# Shaping a nanobody against a GGDEF domain protein

The target is a GGDEF domain-containing protein from Acetobacteraceae: MPAMSDSSEGRESDQHRDPLTGAVTEPALLRFLEAVLGMTETNGPRVGMLCLEIDGLEALEVHHGLVVRNAVLLGVADRMHEKVRIQDLVGRVDSGFGICLAEIFPAQALNAAERLARAVRRSPIPTPVGALPLTCSIGLVLSSGAGETGPELLAQARMLRDAARKAGGDGVMSALPPDP

The starting binder is a nanobody: EVQLVESGGGLVQPGGSLRLSCAASGFLIDLYNMYWVRQAPGKGLEWVATIMSDDGATYYVDSVKGRFTISRDNAKKSLYLQMNSLRAEDTAVYYCARPSYLIKGDDGRPTAKMYRGQGTLVTVSS

Predicted structure:
């Protein structure tokens, strides 16, 4: 089934939203992260960047095909959108997701990451081949007020996500400043 | 329209107390993190306190911990700052605030806005 129109009618979802999941594209997520960072000069709440990948997603696609992979992505995206706050933004990063956590403190951010991990783990994800039990690997970083850029925070969150995967998956790795 | 109106400032002696209020309209106050910030004479804005929308947790700058309490009443659409054991260095114009972040436009270009009232002056002086 074709996922894109061949018309030039200017499909705005194709420019900044993933039509499968409704998550924004990585460039749109990064622009939002930069905008939020520009507003944190008051030395209060921090900005969080979270990267999440679904454990074993590549193997899942090899074994069950793209339709099941897409059902898993959609199911996880729905759970991410249900758990984030009105000021947060969910986007696509690599084969998974990124979440910009606007206006957040370190302990809150860790709790949010753990809630997301539990939301994926706690119940199987519906797919055409049945509900599949899944876990995810999460990297979480917060701005420290040292002038970090959006690309730097995103890169750090990716590295922490990869470390969580290498540590066995189903977990959170984080780099957080002290609570104020 | 989003509007924030601060009140309750005034002149108070060191060691005294004041309660600031912020009337909010145009939005549901419990859906957003709400802030108190202040600006002392000749200085920039300083974050004072935040109450979080998701769990109601409160956070304070070190210089006011144990003396100030942020709270809200969602039914009255109001935010409060109870200030006790006031010191001369607490003299400032106090603002309540709500940040907002929006994705708009063809290219997903975000905008960011700080909603803030006109402030209320607190003077701590003998």
């Amino acid at each position: 089934m074709p996922a894109m129109s061949d018309s030039s009618e200017g499909r705005e979802s194709d420019q900044h939203r993933d039509p499968l999941t409704g998550a924004v594209t990585e460039p749109a997520l990064l622009r939002f992260l930069e905008a939020v960072l520009g507003m944190t000069e008051t030395n209060g709440p921090r900005v969080g960047m979270l990267c999440l990948e679904i454990d074993g997603l590549e193997a899942l696609e090899v074994h069950h095909g793209l339709v099941v992979r897409n059902a898993v992505l959609l199911g996880v995206a729905d759970r991410m959108h249900e758990k984030v706050r009105i000021q947060d933004l969910v986007g696509r990063v690599d084969s998974g997701f990124g979440i910009c956590l606007a206006e957040i403190f370190p302990a809150q951010a860790l709790n949010a990451a753990e809630r997301l991990a539990r939301a994926v783990r706690r119940s199987p994800i519906p797919t055409p081949v049945g509900a599949l039990p899944l876990t995810c690997s999460i990297g979480l970083v917060l701005s420290s007020g040292a002038g970090e850029t959006g690309p730097e925070l995103l890169a750090q969150a990716r590295m922490l996500r990869d470390a969580a995967r290498k540590a066995g998956g189903d977990g959170v790795m984080s780099a957080l400043p002290p609570d104020p | 329209e989003v509007q924030l109106v601060e009140s309750g400032g005034g002149l108070v002696q060191p060691g005294g107390s004041l309660r600031l209020s912020c009337a909010a309209s145009g939005f549901l106050i419990d859906l957003y993190n709400m802030y108190w910030v202040r600006q002392a004479p000749g200085k920039g804005l300083e974050w004072v306190a935040t109450i979080m929308s998701d769990d109601g947790a409160t956070y304070y700058v070190d210089s006011v911990k144990g003396r100030f309490t942020i709270s809200r009443d969602n039914a009255k659409k109001s935010l409060y700052l109870q200030m006790n054991s006031l010191r001369a260095e607490d003299t400032a114009v106090y603002y309540c605030a709500r940040p907002s972040y929006l994705i708009k436009g063809d290219d997903g270009r975000p905008t960011a806005k700080m909603y803030r009232g006109q402030g209320t002056l607190v003077t701590v002086s003998s």

Numbering is sequential along each chain and follows no antibody scheme. On one side of the site, a target helix presents Arg31, Phe32, Ala35, Val36 and Met39 to CDR3, the nanobody's third binding loop. On the other, target Pro45, Phe105 and Gln108 meet CDR2 and nearby framework. Between them, target Glu103 forms hydrogen bonds with CDR1.

Every structure here is predicted, and every reported effect comes from a computed assessment of the interface, not a measurement. Each step makes one replacement in the reference, the best binder so far.

## The helix edge and the surface around target Glu103

Step 1 changes Lys113 to Val in CDR3, and the predicted effect is weaker binding. Either side chain only grazes target Met39. Elsewhere, binder Asp55 gains a hydrogen bond to target Gln108, while binder Asn33 loses its packing against target Glu103. Those shifts give no clear explanation, though the lost positive charge may matter.

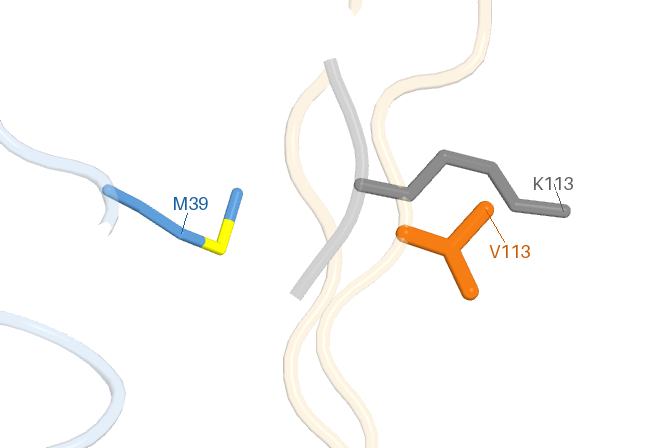
Lys113 to Val beside target Met39, with the old side chain in gray, the new one in orange and the target in blue. Throughout, dashed lines are the polar contacts of just the one model drawn; only those that persist from model to model count as bonds in the text.

Step 2 takes Asn33 to Phe in CDR1, which our model estimates greatly diminishes binding. Asparagine hydrogen-bonds to both the backbone and the side chain of target Glu103. Phenylalanine's ring can do neither and may crowd the spot, and the variant cannot be placed reliably on the target.

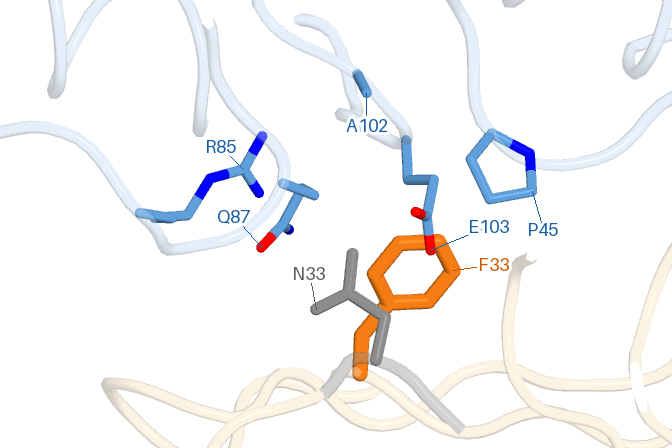
Asn33 to Phe, laid onto the earlier pose, with target Pro45, Arg85, Gln87, Ala102 and Glu103.

After step 3, Tyr59 to Leu in CDR2, predicted binding deteriorates sharply. Tyrosine rests against target Phe105, whereas with leucine no convincing complex emerges. Leucine is hydrophobic too, so the ring's flat shape or longer reach may be what counts.

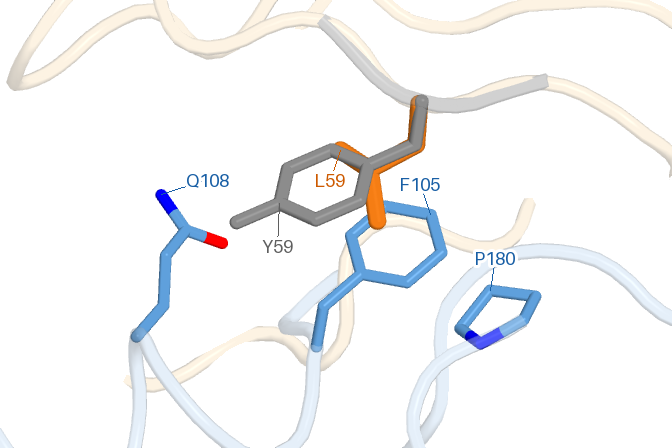
Tyr59 to Leu, laid onto the earlier pose, with target Phe105, Gln108 and Pro180.

Step 4, Pro99 to Gln in CDR3, is expected to weaken binding severely. Proline sits against target Glu103, and without it the binder's placement becomes uncertain. Its ring restricts the backbone, which plausibly helps set the direction of the loop.

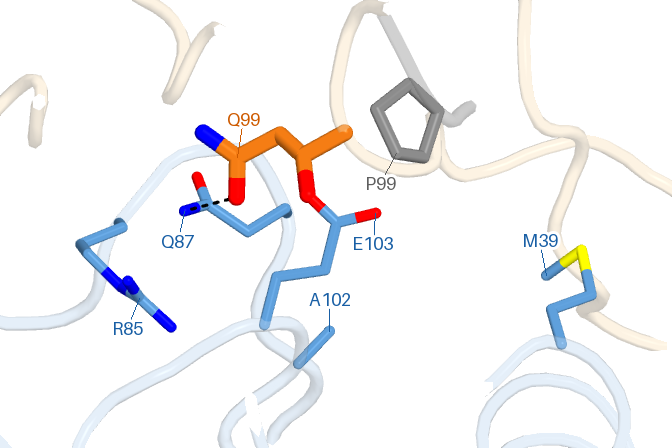
Pro99 to Gln with target Met39, Arg85, Gln87, Ala102 and Glu103.

For step 5, Asp106 to Gly in CDR3, the model estimates a large loss of binding. Aspartate only brushes target Glu12, Gln15 and His16, yet the variant has no dependable bound arrangement. Such light contacts do not explain the loss; glycine may make the loop too flexible.

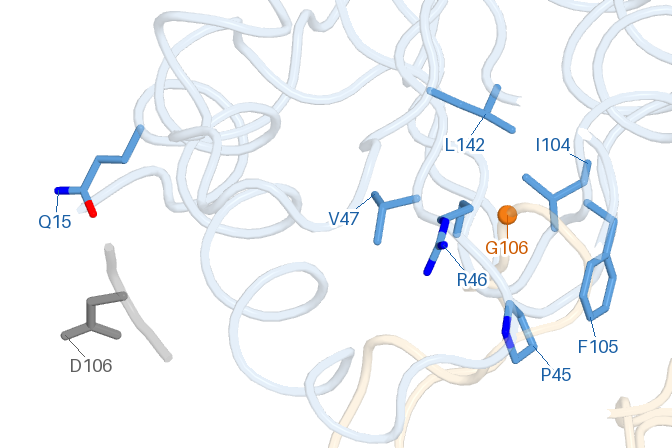
Asp106 to Gly, laid onto the earlier pose, with target Gln15, Pro45, Arg46, Val47, Ile104, Phe105 and Leu142.

With step 6, Lys113 to Met, computed binding declines, so the starting design remains the reference. Methionine keeps the faint contact with target Met39, while binder Arg109 comes close to the similarly charged target Arg31. That repulsion could contribute, as could removing lysine's charge.

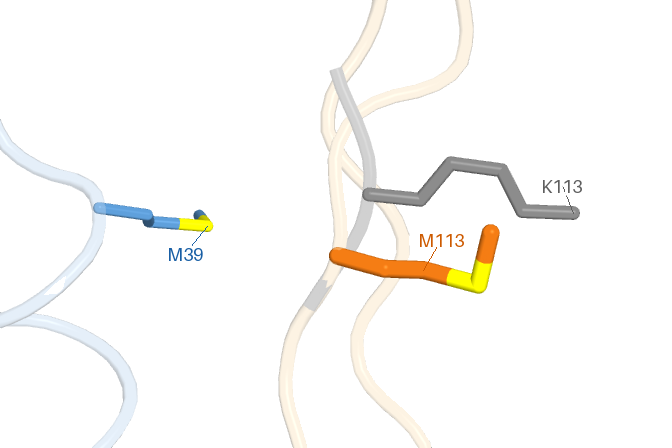
Lys113 to Met beside target Met39.

## Along the target helix

Step 7 changes Pro110 to Val in CDR3, and the predicted effect is stronger binding. Both residues nestle against target Arg31, Phe32 and Ala35, and binder Asn33 loses its packing on target Glu103. With no new partner to explain the gain, valine may simply fit this largely nonpolar patch better or relax the backbone. This variant becomes the reference.

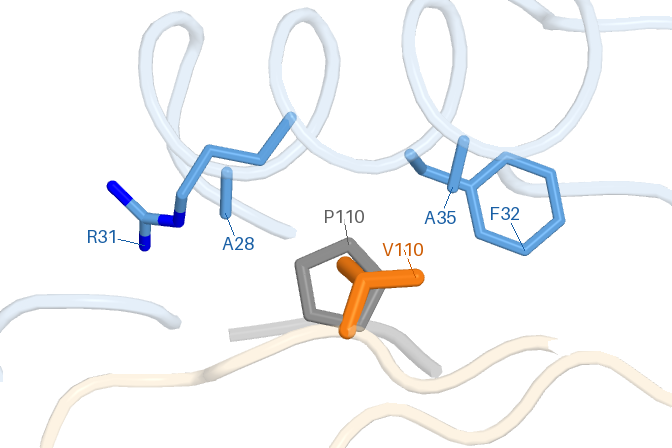
Pro110 to Val with target Ala28, Arg31, Phe32 and Ala35.

The model estimates that step 8, Lys113 to Arg, leaves binding about the same, and lysine stays. Arginine also just skims target Met39. Since it is tolerated where neutral valine and methionine are not, positive charge seems to be the useful property here.

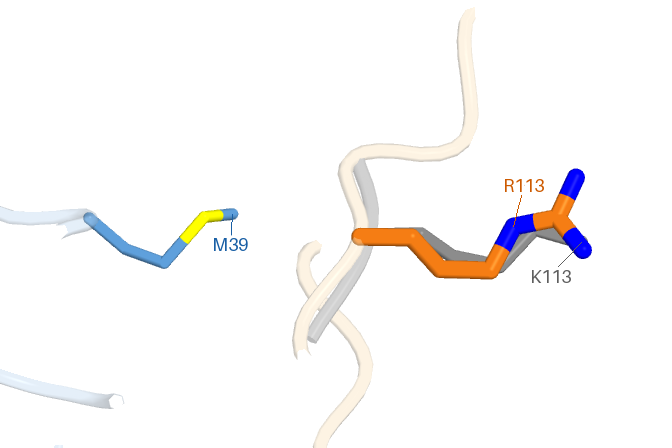
Lys113 to Arg beside target Met39.

## Target Phe105 and the surrounding loops

After step 9, Tyr59 to Thr, modelled binding falls steeply. In the current reference, tyrosine lies against target Phe105 and Pro180. Threonine is probably too short to span that surface, and the prediction no longer settles on a clear complex.

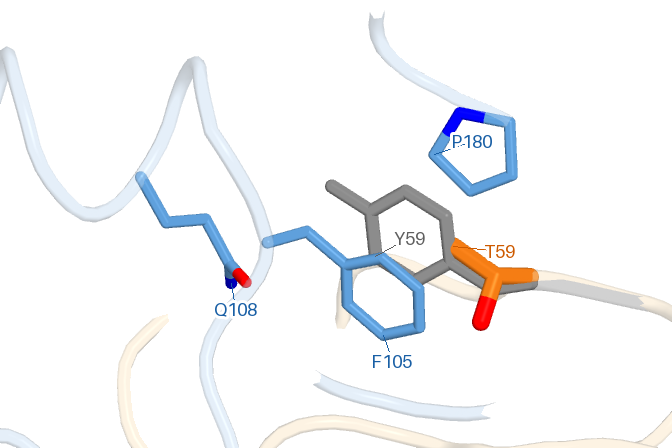
Tyr59 to Thr, laid onto the earlier pose, with target Phe105, Gln108 and Pro180.

Step 10, Tyr59 to Val, is predicted to weaken binding greatly. Valine resembles threonine in shape but is nonpolar, and it too leaves the docking uncertain. Hydrophobicity alone apparently cannot replace the ring's contact with target Phe105 and Pro180.

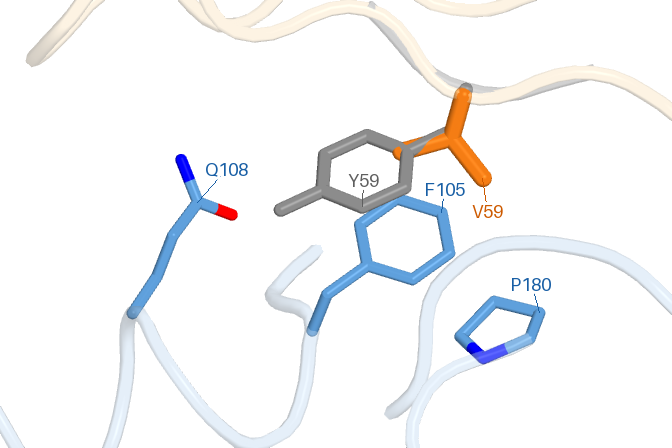
Tyr59 to Val, laid onto the earlier pose, with target Phe105, Gln108 and Pro180.

For step 11, Ser53 to Asn in CDR2, the model estimates essentially unchanged binding. Serine hardly reaches target Arg85 and Gln87, while asparagine hydrogen-bonds to Gln87. A new hydrogen bond often just replaces one with water, which may be why nothing is gained. The reference keeps serine.

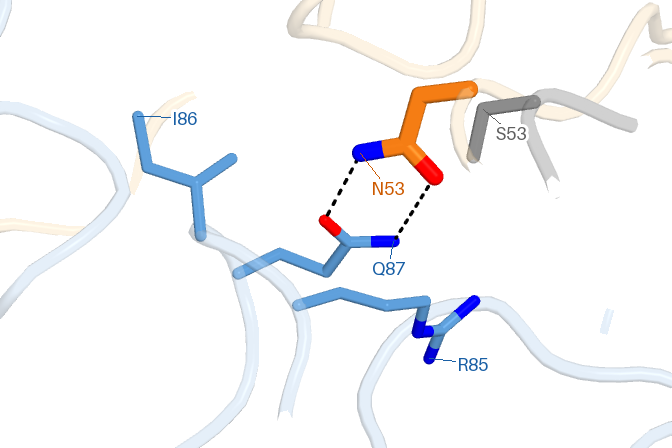
Ser53 to Asn with target Arg85, Ile86 and Gln87.

With step 12, Gly105 to Lys in CDR3, predicted binding remains comparable. A glancing contact with target His16 gives way to a backbone hydrogen bond with target Ser13, but binder Asp107 loses its backbone bond to target Arg31. The changes may cancel, and glycine stays.

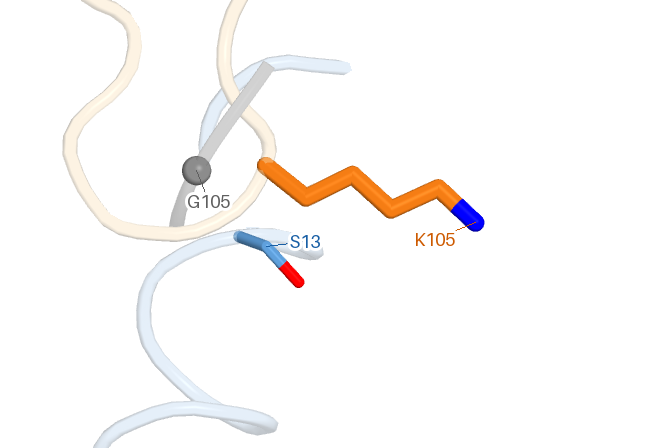
Gly105 to Lys beside target Ser13.

Step 13 changes Met52 to Phe in CDR2, and the computed effect is stronger binding. Methionine contacts target Phe105 and Gln108; phenylalanine keeps these and extends to target Pro45, Glu103 and Ile104. Binder Trp47 also picks up target Glu41. The broader packing appears to outweigh the hydrogen bonds lost between binder Asn33 and the target Glu103 backbone, and between binder Asp54 and target Gln108. Phe52 joins Val110 in the reference.

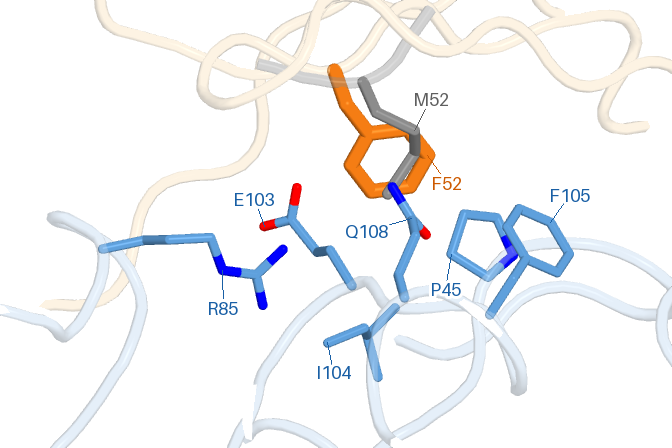
Met52 to Phe with target Pro45, Arg85, Glu103, Ile104, Phe105 and Gln108.

## Around target Phe32

Our model estimates that step 14, Val110 to Asn, greatly diminishes binding. Asparagine still meets target Arg31 and Phe32 and adds a hydrogen bond to the target Ala28 backbone, but it loses Ala35. Binder Tyr32 also leaves target Ile86, and binder Asp107 loses its backbone bond to target Arg31. A polar amide seems a poor exchange for nonpolar packing here.

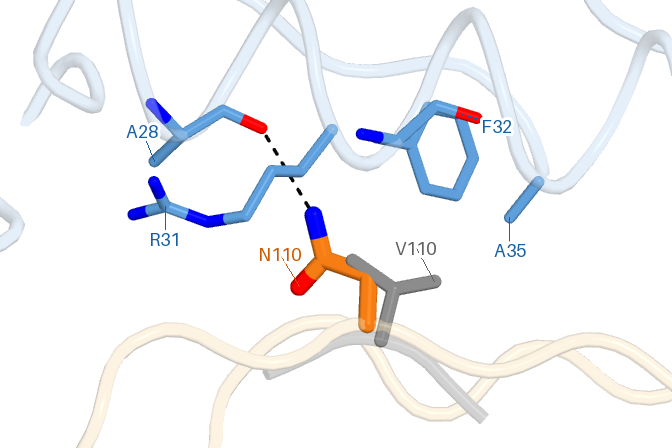
Val110 to Asn with target Ala28, Arg31, Phe32 and Ala35.

After step 15, Tyr101 to Trp in CDR3, expected binding deteriorates markedly. Tyrosine fits against target Phe32, Val36, Met39 and Glu103, hydrogen-bonding to the glutamate. Tryptophan retains all this and adds target Gln87 and Ala102, while binder Asn33 regains packing on target Glu103. The contacts do not account for the loss, though the larger ring may strain the fit.

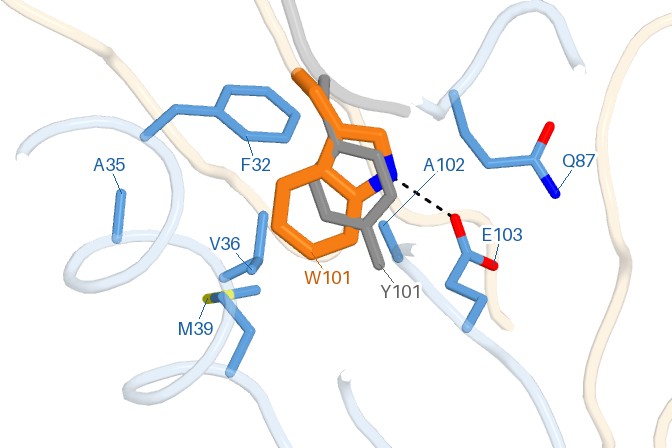
Tyr101 to Trp with target Phe32, Ala35, Val36, Met39, Gln87, Ala102 and Glu103.

Step 16, Tyr101 to Arg, is predicted to weaken binding severely. Arginine holds none of tyrosine's contacts steadily, probably because its charge suits the hydrophobic helix face poorly, even with target Glu103 nearby. The damage spreads: binder Tyr32, Trp47 and Val110 lose their packing with target Ile86, Glu41 and Arg31, respectively.

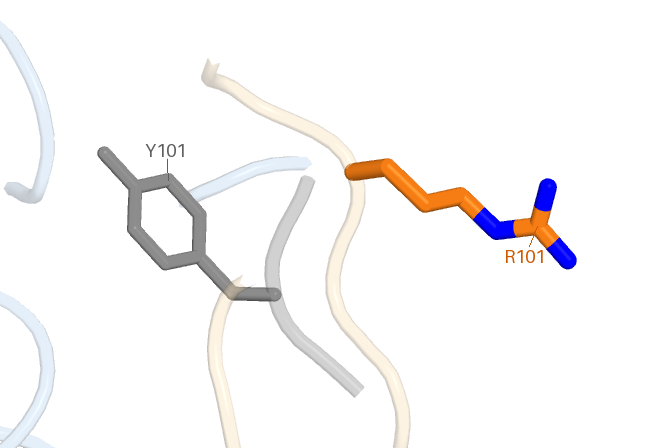
Tyr101 to Arg, with the old binder laid onto the new pose.

## The CDR1 rim and the CDR2 face

For step 17, Leu31 to Asp in CDR1, the model estimates improved binding. Both residues make only marginal contact with target Ile86, so the contacts offer no explanation. Aspartate may be more comfortable at a watery edge, or feel a distant attraction to target Arg85. Asp31 is carried into the reference.

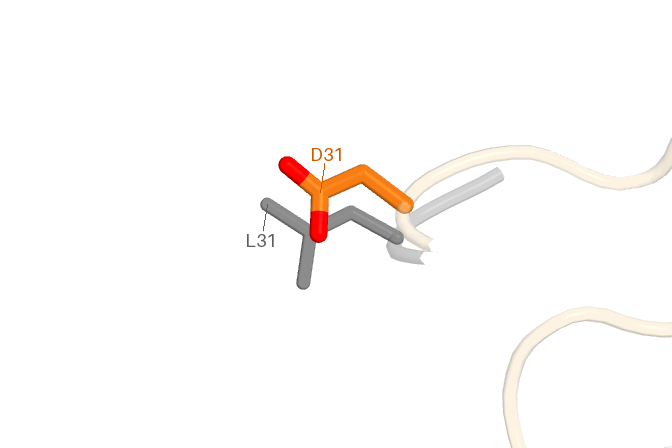
A close-up of Leu31 to Asp in the binder.

With step 18, Tyr59 to Ser, modelled binding drops sharply. Tyrosine now leans on target Phe105 and Gln108, while the serine variant yields no trustworthy complex. Serine offers a hydroxyl without the ring, again suggesting that the broad aromatic surface matters.

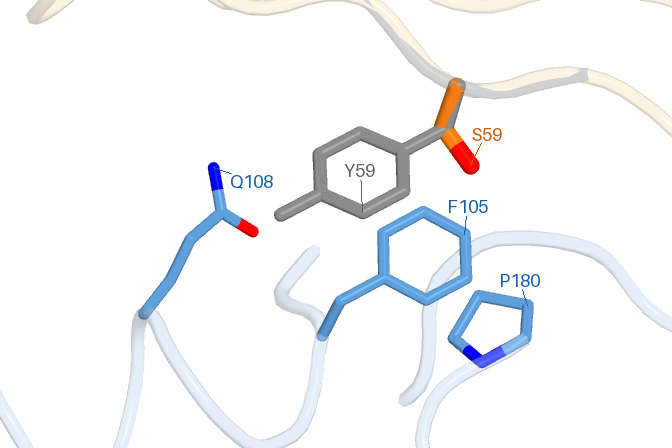
Tyr59 to Ser, laid onto the earlier pose, with target Phe105, Gln108 and Pro180.

## The whole interface

The best design combines Pro110 to Val, Met52 to Phe and Leu31 to Asp. Its interface is confidently modelled, and its predicted binding is far better than that of the starting nanobody.

Its sequence is: EVQLVESGGGLVQPGGSLRLSCAASGFLIDDYNMYWVRQAPGKGLEWVATIFSDDGATYYVDSVKGRFTISRDNAKKSLYLQMNSLRAEDTAVYYCARPSYLIKGDDGRVTAKMYRGQGTLVTVSS

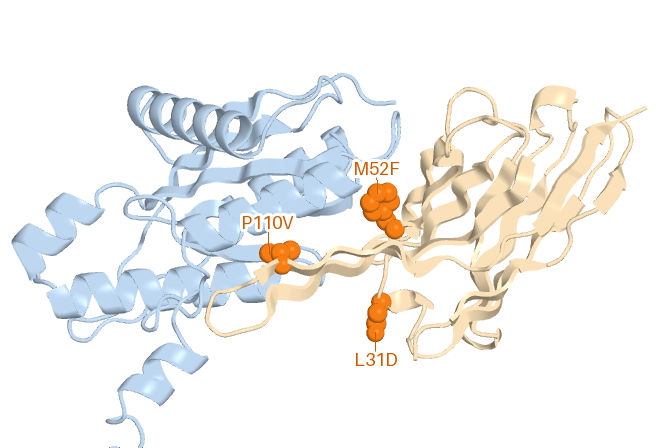
The final complex, with the target in pale blue, the binder in pale orange and the side chains that differ from the start as orange spheres.

The predictions favor well-fitted nonpolar packing on both sides of a polar center. Around target Phe105, that means aromatic rings at binder positions 52 and 59, alongside framework Trp47. Against the target helix, it means tyrosine at binder position 101 and a compact hydrophobic residue such as valine at 110. In between, binder Asn33, Tyr35 and Tyr101 hydrogen-bond to target Glu103, with binder Pro99 packed beside it. At the binder's margins, the predictions prefer aspartate at 31 and 106 and a positive charge at 113, although direct contacts do not show why.

The same predictions argue against smaller, nonaromatic residues at binder position 59, a bulky ring at 33, tryptophan or arginine at 101, a polar amide at 110, and replacements that may loosen CDR3 at 99 or 106. Extra contacts or hydrogen bonds alone do not reliably improve predicted binding: the size and chemistry of each side chain also appear to need to match the patch it meets.